# Side-chain choices in a minibinder for thioredoxin domain-containing protein 17

The target, thioredoxin domain-containing protein 17: MAPYTELKVQGYEEFTKVVKEHEDKNVFVYFTGNKNEQGVSWCPDCVKAEPVVRSQMEYLPEDSIFIFCQVGERPYWKDSGNAFKKILKLRGVPTLLRYGTAQKLEEEECFDANLVQMMFTEE

The starting 80-residue minibinder: DLEEARRTGKVTARQYRRALRRMKRLIEEAKRLGKDPEQVRYFERILRRLEGFDERRGSLMWYYLAAHIMIEKVQELLRQ

Here is the predicted structure of the unmutated complex.
């Protein structure tokens, strides 16, 4: 078992609360469109990326926090005024980033297992 | 040398630009040889992001490692 903690959040408010509670740790965030009742995101790229990201989670540093963040339903996400786009300046989903740094993988970059592994292992 | 950069934690801007030039040449060769255009477009998009690197906002080492990962992937495409 990898020695990281996974936290699941829904929406911007919950995301900011959780990330503030772990400011002193290595915090990685995977932003995805919400999953339906069958566990399938409305975002096809997110469906493709998630297994790749999860396949590399064994490489997360010890004591890391991994936040699985559902950004909202598709209409909310498509609204350019949503808090993720306005405040965090997210440009798309999926996005995998190391919180507090400029290091991020956007959209199809998240399909590349080697890039994901690098995100988790390099500072 | 990539292994030296990993061991020391240091890479120069010159080393980085050299890696990007190598990546670009390999992508151009793959395009000229008619390799899978979707993969070529993906590599071109990544190269543009790497070329737009702003040292004030990220780690040069991180981008250098990404460039080398992409170089290896383009070399694999060229061997297909």
């Amino acid at each position: 078992m990898a020695p990281y903690t996974e936290l699941k959040v829904q929406g911007y408010e919950e995301f900011t609360k959780v990330v503030k509670e772990h400011e002193d740790k290595n915090v990685f965030v995977y932003f995805t469109g919400n999953k339906n009742e069958q566990g399938v995101s409305w975002c096809p790229d997110c469906v493709k990326a998630e297994p790749v990201v999860r396949s590399q989670m064994e490489y997360l540093p010890e004591d890391s926090i991994f936040i699985f963040c559902q950004v909202g339903e598709r209409p909310y996400w498509k609204d350019s005024g949503n808090a993720f786009k306005k405040i965090l300046k997210l440009r798309g989903v999926p996005t995998l980033l190391r919180y507090g740094t400029a290091q991020k993988l956007e959209e199809e970059e998240c399909f590349d297992a080697n890039l994901v592994q690098m995100m988790f292992t390099e500072e | 040398d990539l292994e030296e950069a990993r061991r020391t934690g240091k890479v120069t801007a010159r080393q980085y630009r050299r890696a990007l030039r190598r990546m670009k040449r390999l992508i151009e060769e793959a395009k000229r040889l008619g390799k899978d255009p979707e993969q070529v477009r993906y590599f071109e998009r990544i190269l543009r992001r790497l070329e737009g690197f702003d040292e004030r906002r990220g780690s040069l080492m991180w981008y250098y490692l990404a460039a080398h990962i992409m170089i290896e992937k383009v070399q694999e495409l060229l061997r297909q």

The target site combines an acidic stretch, Glu106 to Glu109, with a hydrophobic patch of Leu105, Leu115, Met118 and Met119, bordered by Asp112 and Glu122. Binder helix 3 faces the acidic stretch, and helix 4 covers the patch.

All structures and effects here come from computational prediction, not measurement. Each variant is compared with the incumbent, the best design so far.

## 1. R6K and R49V

The thing to know about R6K with R49V is that the pair weakens the predicted interaction. In the incumbent, binder Arg6 forms a salt bridge with target Glu122, while Arg49 pairs with target Glu109 and hydrogen-bonds to the Lys104 backbone. Valine can make neither polar contact, but the variant has no reliable pose and the substitutions cannot be judged separately.

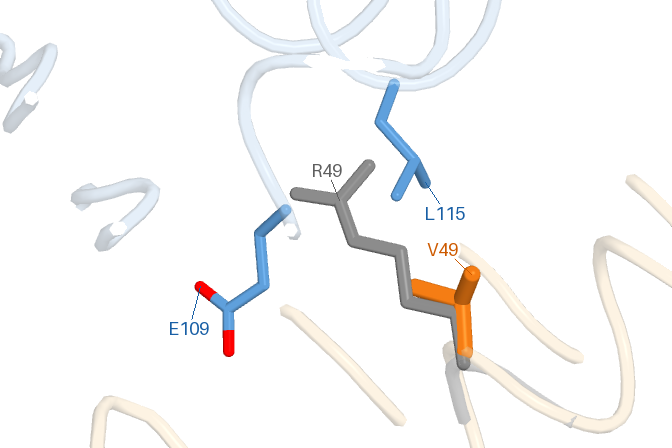
R49V near target Glu109 and Leu115, with the old binder overlaid on the new pose (old side chain gray, new orange, target residues blue). Only one of the repeated predictions is pictured each time, with dashes for its possible hydrogen bonds; the text counts only contacts that most of the models share.

## 2. R49H and L65F

R49H with L65F: a worse binder, by prediction. Histidine is shorter than arginine and mostly neutral, so it probably suits target Glu109 less well. Phenylalanine also adds bulk where binder Leu65 rests against target Met118 and Glu122. The new pose is uncertain, and either change could be responsible.

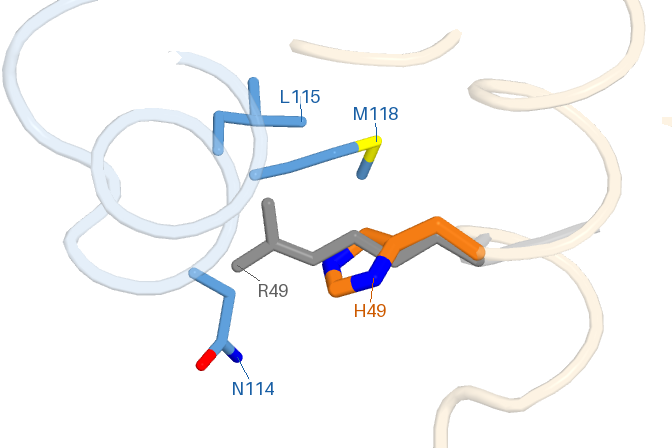
R49H near target Asn114, Leu115 and Met118, with the old binder overlaid on the new pose.

## 3. R49M and Y63K

The R49M, Y63K variant shows poorer modelled binding and cannot be placed with confidence. Methionine keeps much of arginine's length but has no charge to offer target Glu109. Binder Tyr63 only grazes target Ala102 in this incumbent, though its replacement may still contribute.

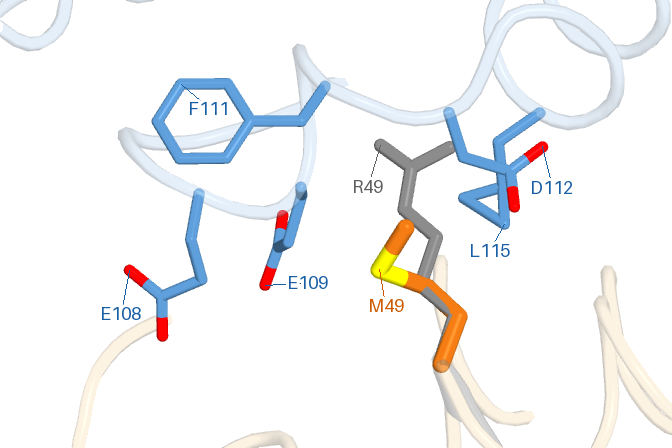
R49M near target Glu108, Glu109 and Asp112, with the old binder overlaid on the new pose.

## 4. R45K and R57A

If R45K and R57A are tested together, they are expected to come out ahead of the incumbent. Binder Arg45 pairs only with target Glu108, whereas Lys45 bridges both Glu107 and Glu108. Binder loop position 57 hardly meets target Ala102 before or after. The added salt bridge is a plausible cause, and both substitutions are carried forward.

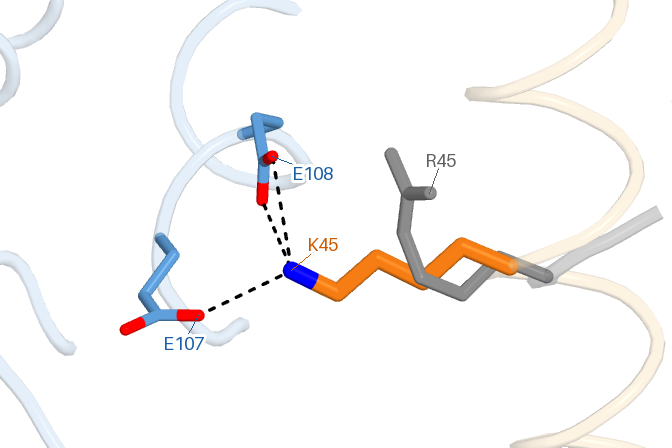
R45K beside target Glu107 and Glu108.

## 5. I46R

The point about I46R is that it greatly weakens the predicted interaction. Binder Ile46 lies against target Glu109, so a positive charge might seem attractive, yet no dependable pose emerges. Perhaps this position needs compact packing that a long, charged side chain cannot supply.

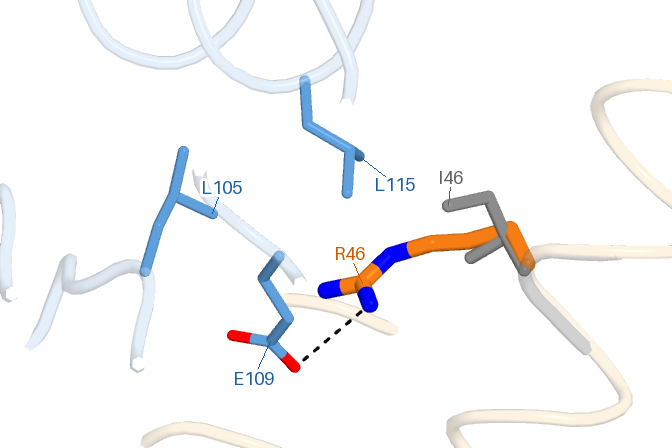
I46R near target Leu105, Glu109 and Leu115, with the old binder overlaid on the new pose.

## 6. I69P and K73R

I69P with K73R: a far worse predicted binder. Binder Ile69 sits against target Asn114, Leu115 and Met118, while Lys73 bonds with target Asp112 and Asn114. Arginine preserves the charge, but proline tends to break helices and is the likelier culprit. With paired changes and an unresolved pose, that remains an inference.

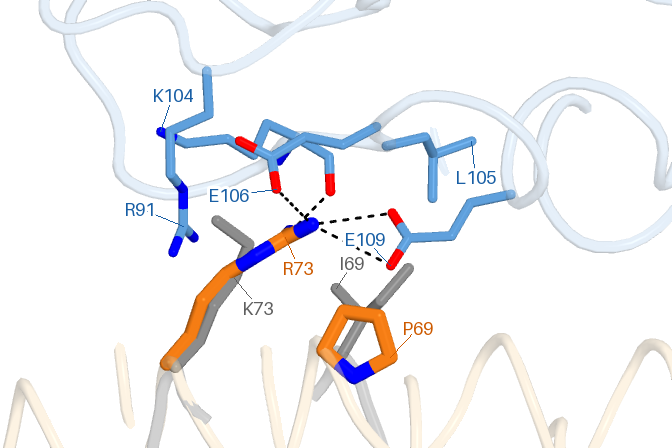
I69P and K73R with target Arg91, Lys104, Leu105, Glu106 and Glu109, the old binder overlaid on the new pose.

## 7. R41S

The R41S variant shows much better computed binding and becomes the incumbent. Binder Arg41 only brushes target Glu108, and Ser41 makes no lasting contact. The gains appear elsewhere: binder Phe53 meets target Ala102, and binder Trp62 reaches target Glu123 and hydrogen-bonds to the Met118 backbone. A smaller side chain may let the binder settle differently, but local contacts do not explain the effect.

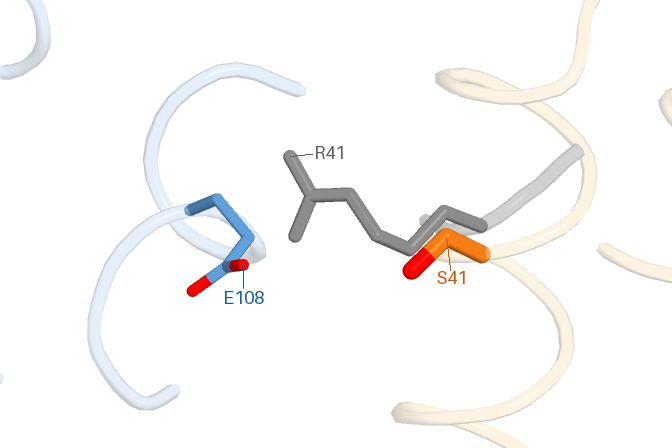
R41S near target Glu108.

## 8. I69F

Put to the test, I69F is predicted to fall behind the incumbent. The phenylalanine keeps contact with target Asn114 and Leu115 but trades Met118 for Asp112, and binder Lys73 loses its hydrogen bond to Asn114. The ring seems to fit the hydrophobic patch less well and to disturb its neighbour.

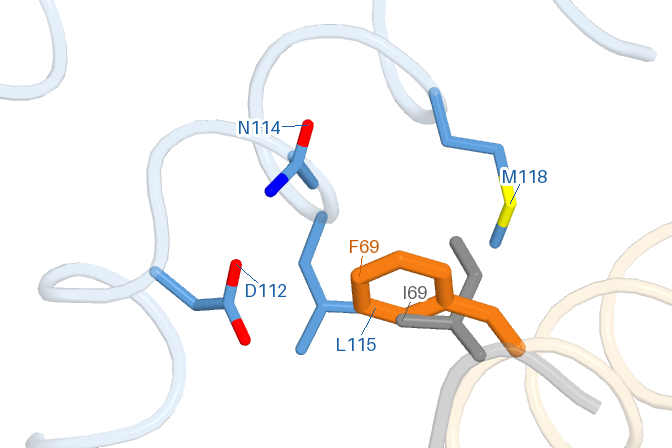
I69F among target Asp112, Asn114, Leu115 and Met118.

## 9. K45R and L65F

What matters about K45R with L65F is that the modelled interaction weakens. Restoring binder Arg45 gives up the salt bridge to target Glu107, and Phe65 only skims target Met118 and Glu122. Binder Arg49 also switches its salt bridge from target Glu109 to Glu107 and releases the Lys104 backbone. This fits a preference for Lys45 without isolating it.

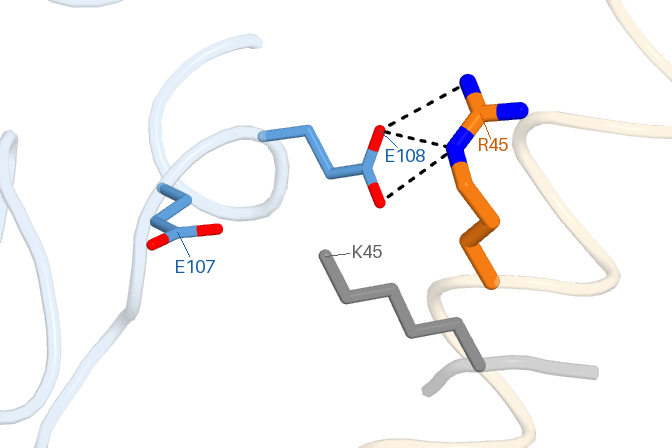
K45R beside target Glu107 and Glu108.

## 10. Y42I

Y42I: a better binder in the prediction, and the new incumbent. Binder Tyr42 leans on target Glu108 and Glu109, while Ile42 touches only Glu108. Binder Ser59 gains a hydrogen bond to target Gln103, although the Phe53 and Trp62 contacts that came with R41S disappear. The benefit may lie in overall fit, since a design can evidently shed contacts and still improve.

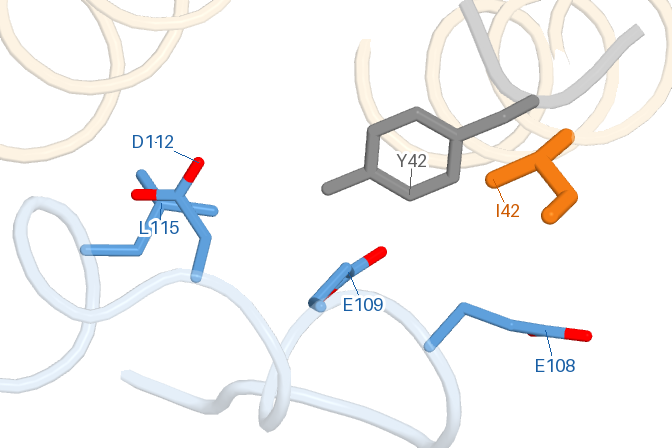
Y42I with target Glu108, Glu109, Asp112 and Leu115.

## 11. W62F

The W62F variant shows essentially unchanged predicted binding, so Trp62 stays. Phenylalanine covers the same target residues: Gln103, Leu105, Met118, Met119 and Glu122. Binder Ser59 moves from target Gln103 to Ala102 with no clear net cost. Either aromatic side chain appears sufficient for this patch.

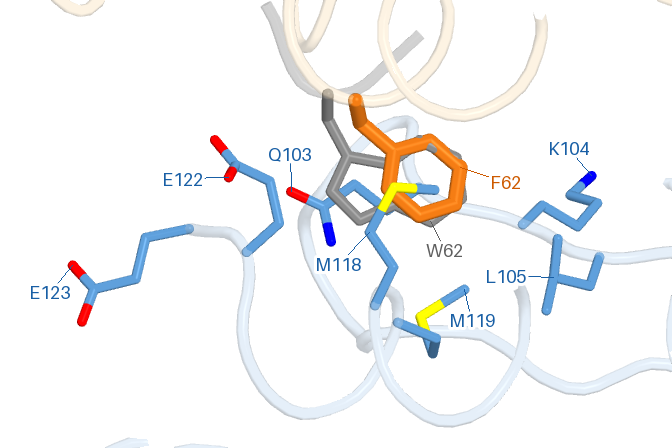
W62F with target Gln103, Leu105, Met118, Met119 and Glu122.

## 12. Y63K

If Y63K is tested, it is expected to land far behind the incumbent. By now binder Tyr63 hydrogen-bonds to the backbone of target Ala102 and Lys104 and nestles against Ala102 and Gln103. Lysine makes only glancing contact with target Lys104 and Glu109, and binder Lys45 and Arg49 lose salt bridges to target Glu107 and Glu106, respectively. The tyrosine probably helps align the wider interface.

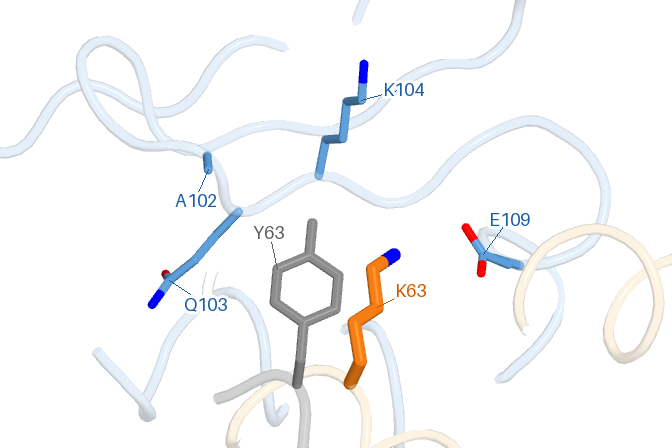
Y63K with target Ala102, Gln103, Lys104 and Glu109.

## 13. L65S

The thing to know about L65S is that it leaves the computed interaction about where it was. Binder Leu65 packs against target Glu122, and serine hydrogen-bonds to it instead. One contact apparently compensates for the other, and the incumbent keeps leucine.

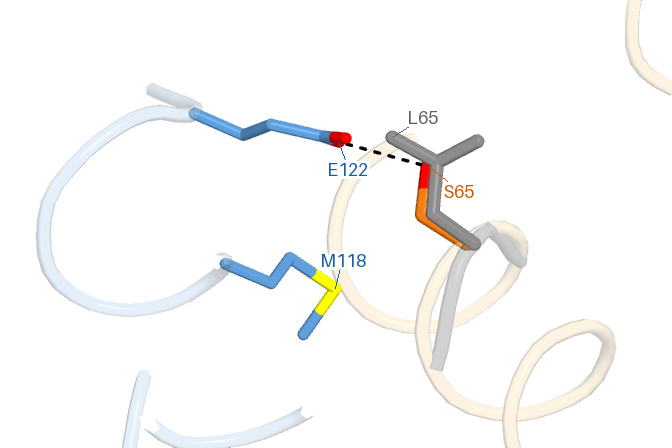
L65S near target Met118 and Glu122.

## 14. A57W

A57W: no appreciable change in predicted binding. Despite its size, tryptophan scarcely touches target Ala102, just like alanine and the original arginine. This binder loop position seems to contribute little, and Ala57 remains.

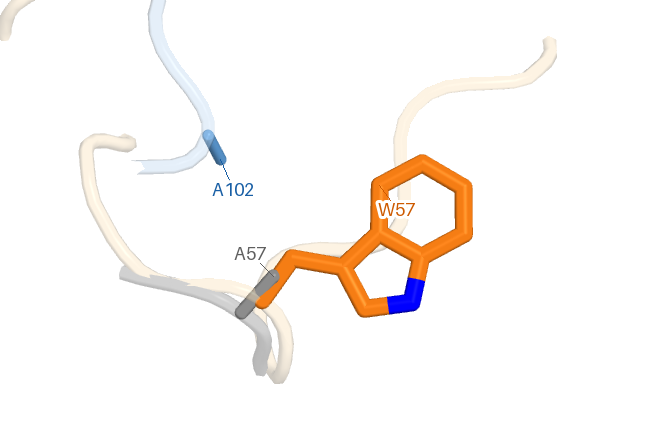
A57W near target Ala102.

## 15. I46H and R49Y

The I46H, R49Y variant shows much poorer modelled binding, with no trustworthy pose. In the incumbent, both binder residues press against target Glu109, and Arg49 forms salt bridges with it and Glu106. Two rings alter the packing and remove the positive charge, and either effect could account for the drop.

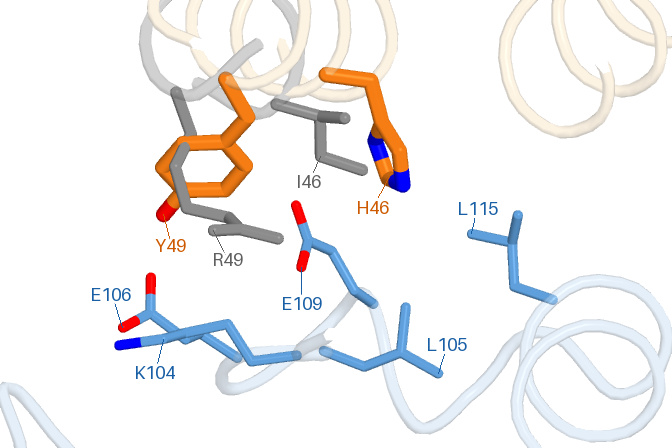
I46H and R49Y near target Lys104, Glu106 and Glu109, with the old binder overlaid on the new pose.

## 16. I42H

If tested, I42H is predicted to trail the incumbent by a wide margin. Histidine still meets target Glu108, but binder Lys45 loses its bridge to target Glu107, and binder Ser59 leaves target Gln103. Isoleucine outranks both polar rings tried here, suggesting an aliphatic preference, though the direct contacts do not explain so large a loss.

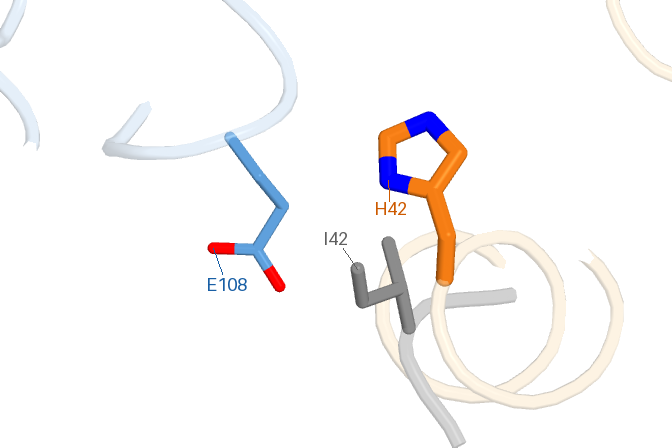
I42H beside target Glu108.

## 17. R49K

The point about R49K is that it weakens the predicted interaction despite keeping the charge. Binder Arg49 bridges target Glu106 and Glu109 and hydrogen-bonds to the Lys104 backbone. Lysine stays close but bridges only target Glu107, which binder Lys45 gives up. Arginine's broad guanidinium group can hold several partners at once, which probably explains its advantage.

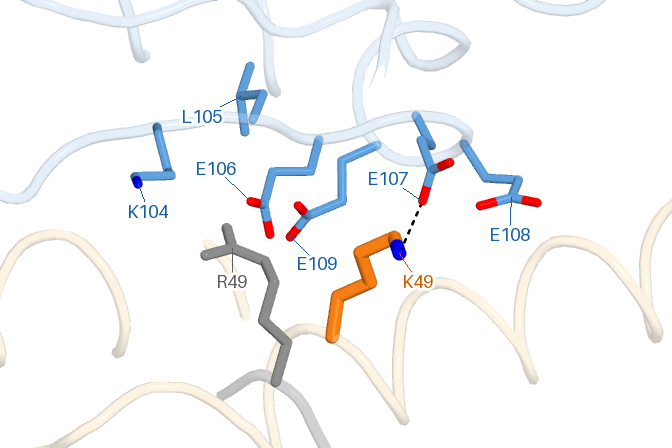
R49K with target Lys104 through Glu109.

## What the target wants

The best design overall is variant 10, which carries R41S, Y42I, R45K and R57A. It is predicted to bind far better than the start, with a confidently modelled interface.

Its sequence: DLEEARRTGKVTARQYRRALRRMKRLIEEAKRLGKDPEQVSIFEKILRRLEGFDERAGSLMWYYLAAHIMIEKVQELLRQ

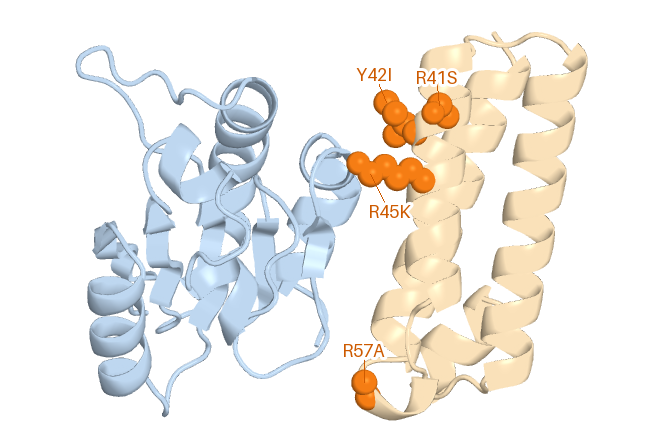
The final complex, with the target pale blue, the binder pale orange and side chains that differ from the start as orange spheres.

Along the target's acidic stretch, the predictions favor particular positive side chains on the binder: arginine at 49 for target Glu106, Glu109 and the Lys104 backbone, and probably lysine at 45 for Glu107 and Glu108. Beside them, they favor isoleucine at binder positions 42 and 46 and a small serine at 41. An acidic surface does not reward charge everywhere, as arginine at 41 or 46 shows.

On binder helix 4, the predictions favor tryptophan or phenylalanine at 62 and isoleucine at 69 over the hydrophobic patch, with Tyr63 holding the target backbone. Binder Ala66 and Met70 complete the packing and Lys73 pairs with target Asp112, though none of these is varied alone. Binder position 57 is tolerant, and 65 accepts leucine or serine.

The predictions argue against replacing binder Arg49, even with lysine, and against histidine at 42, lysine at 63, and phenylalanine or, probably, proline at 69.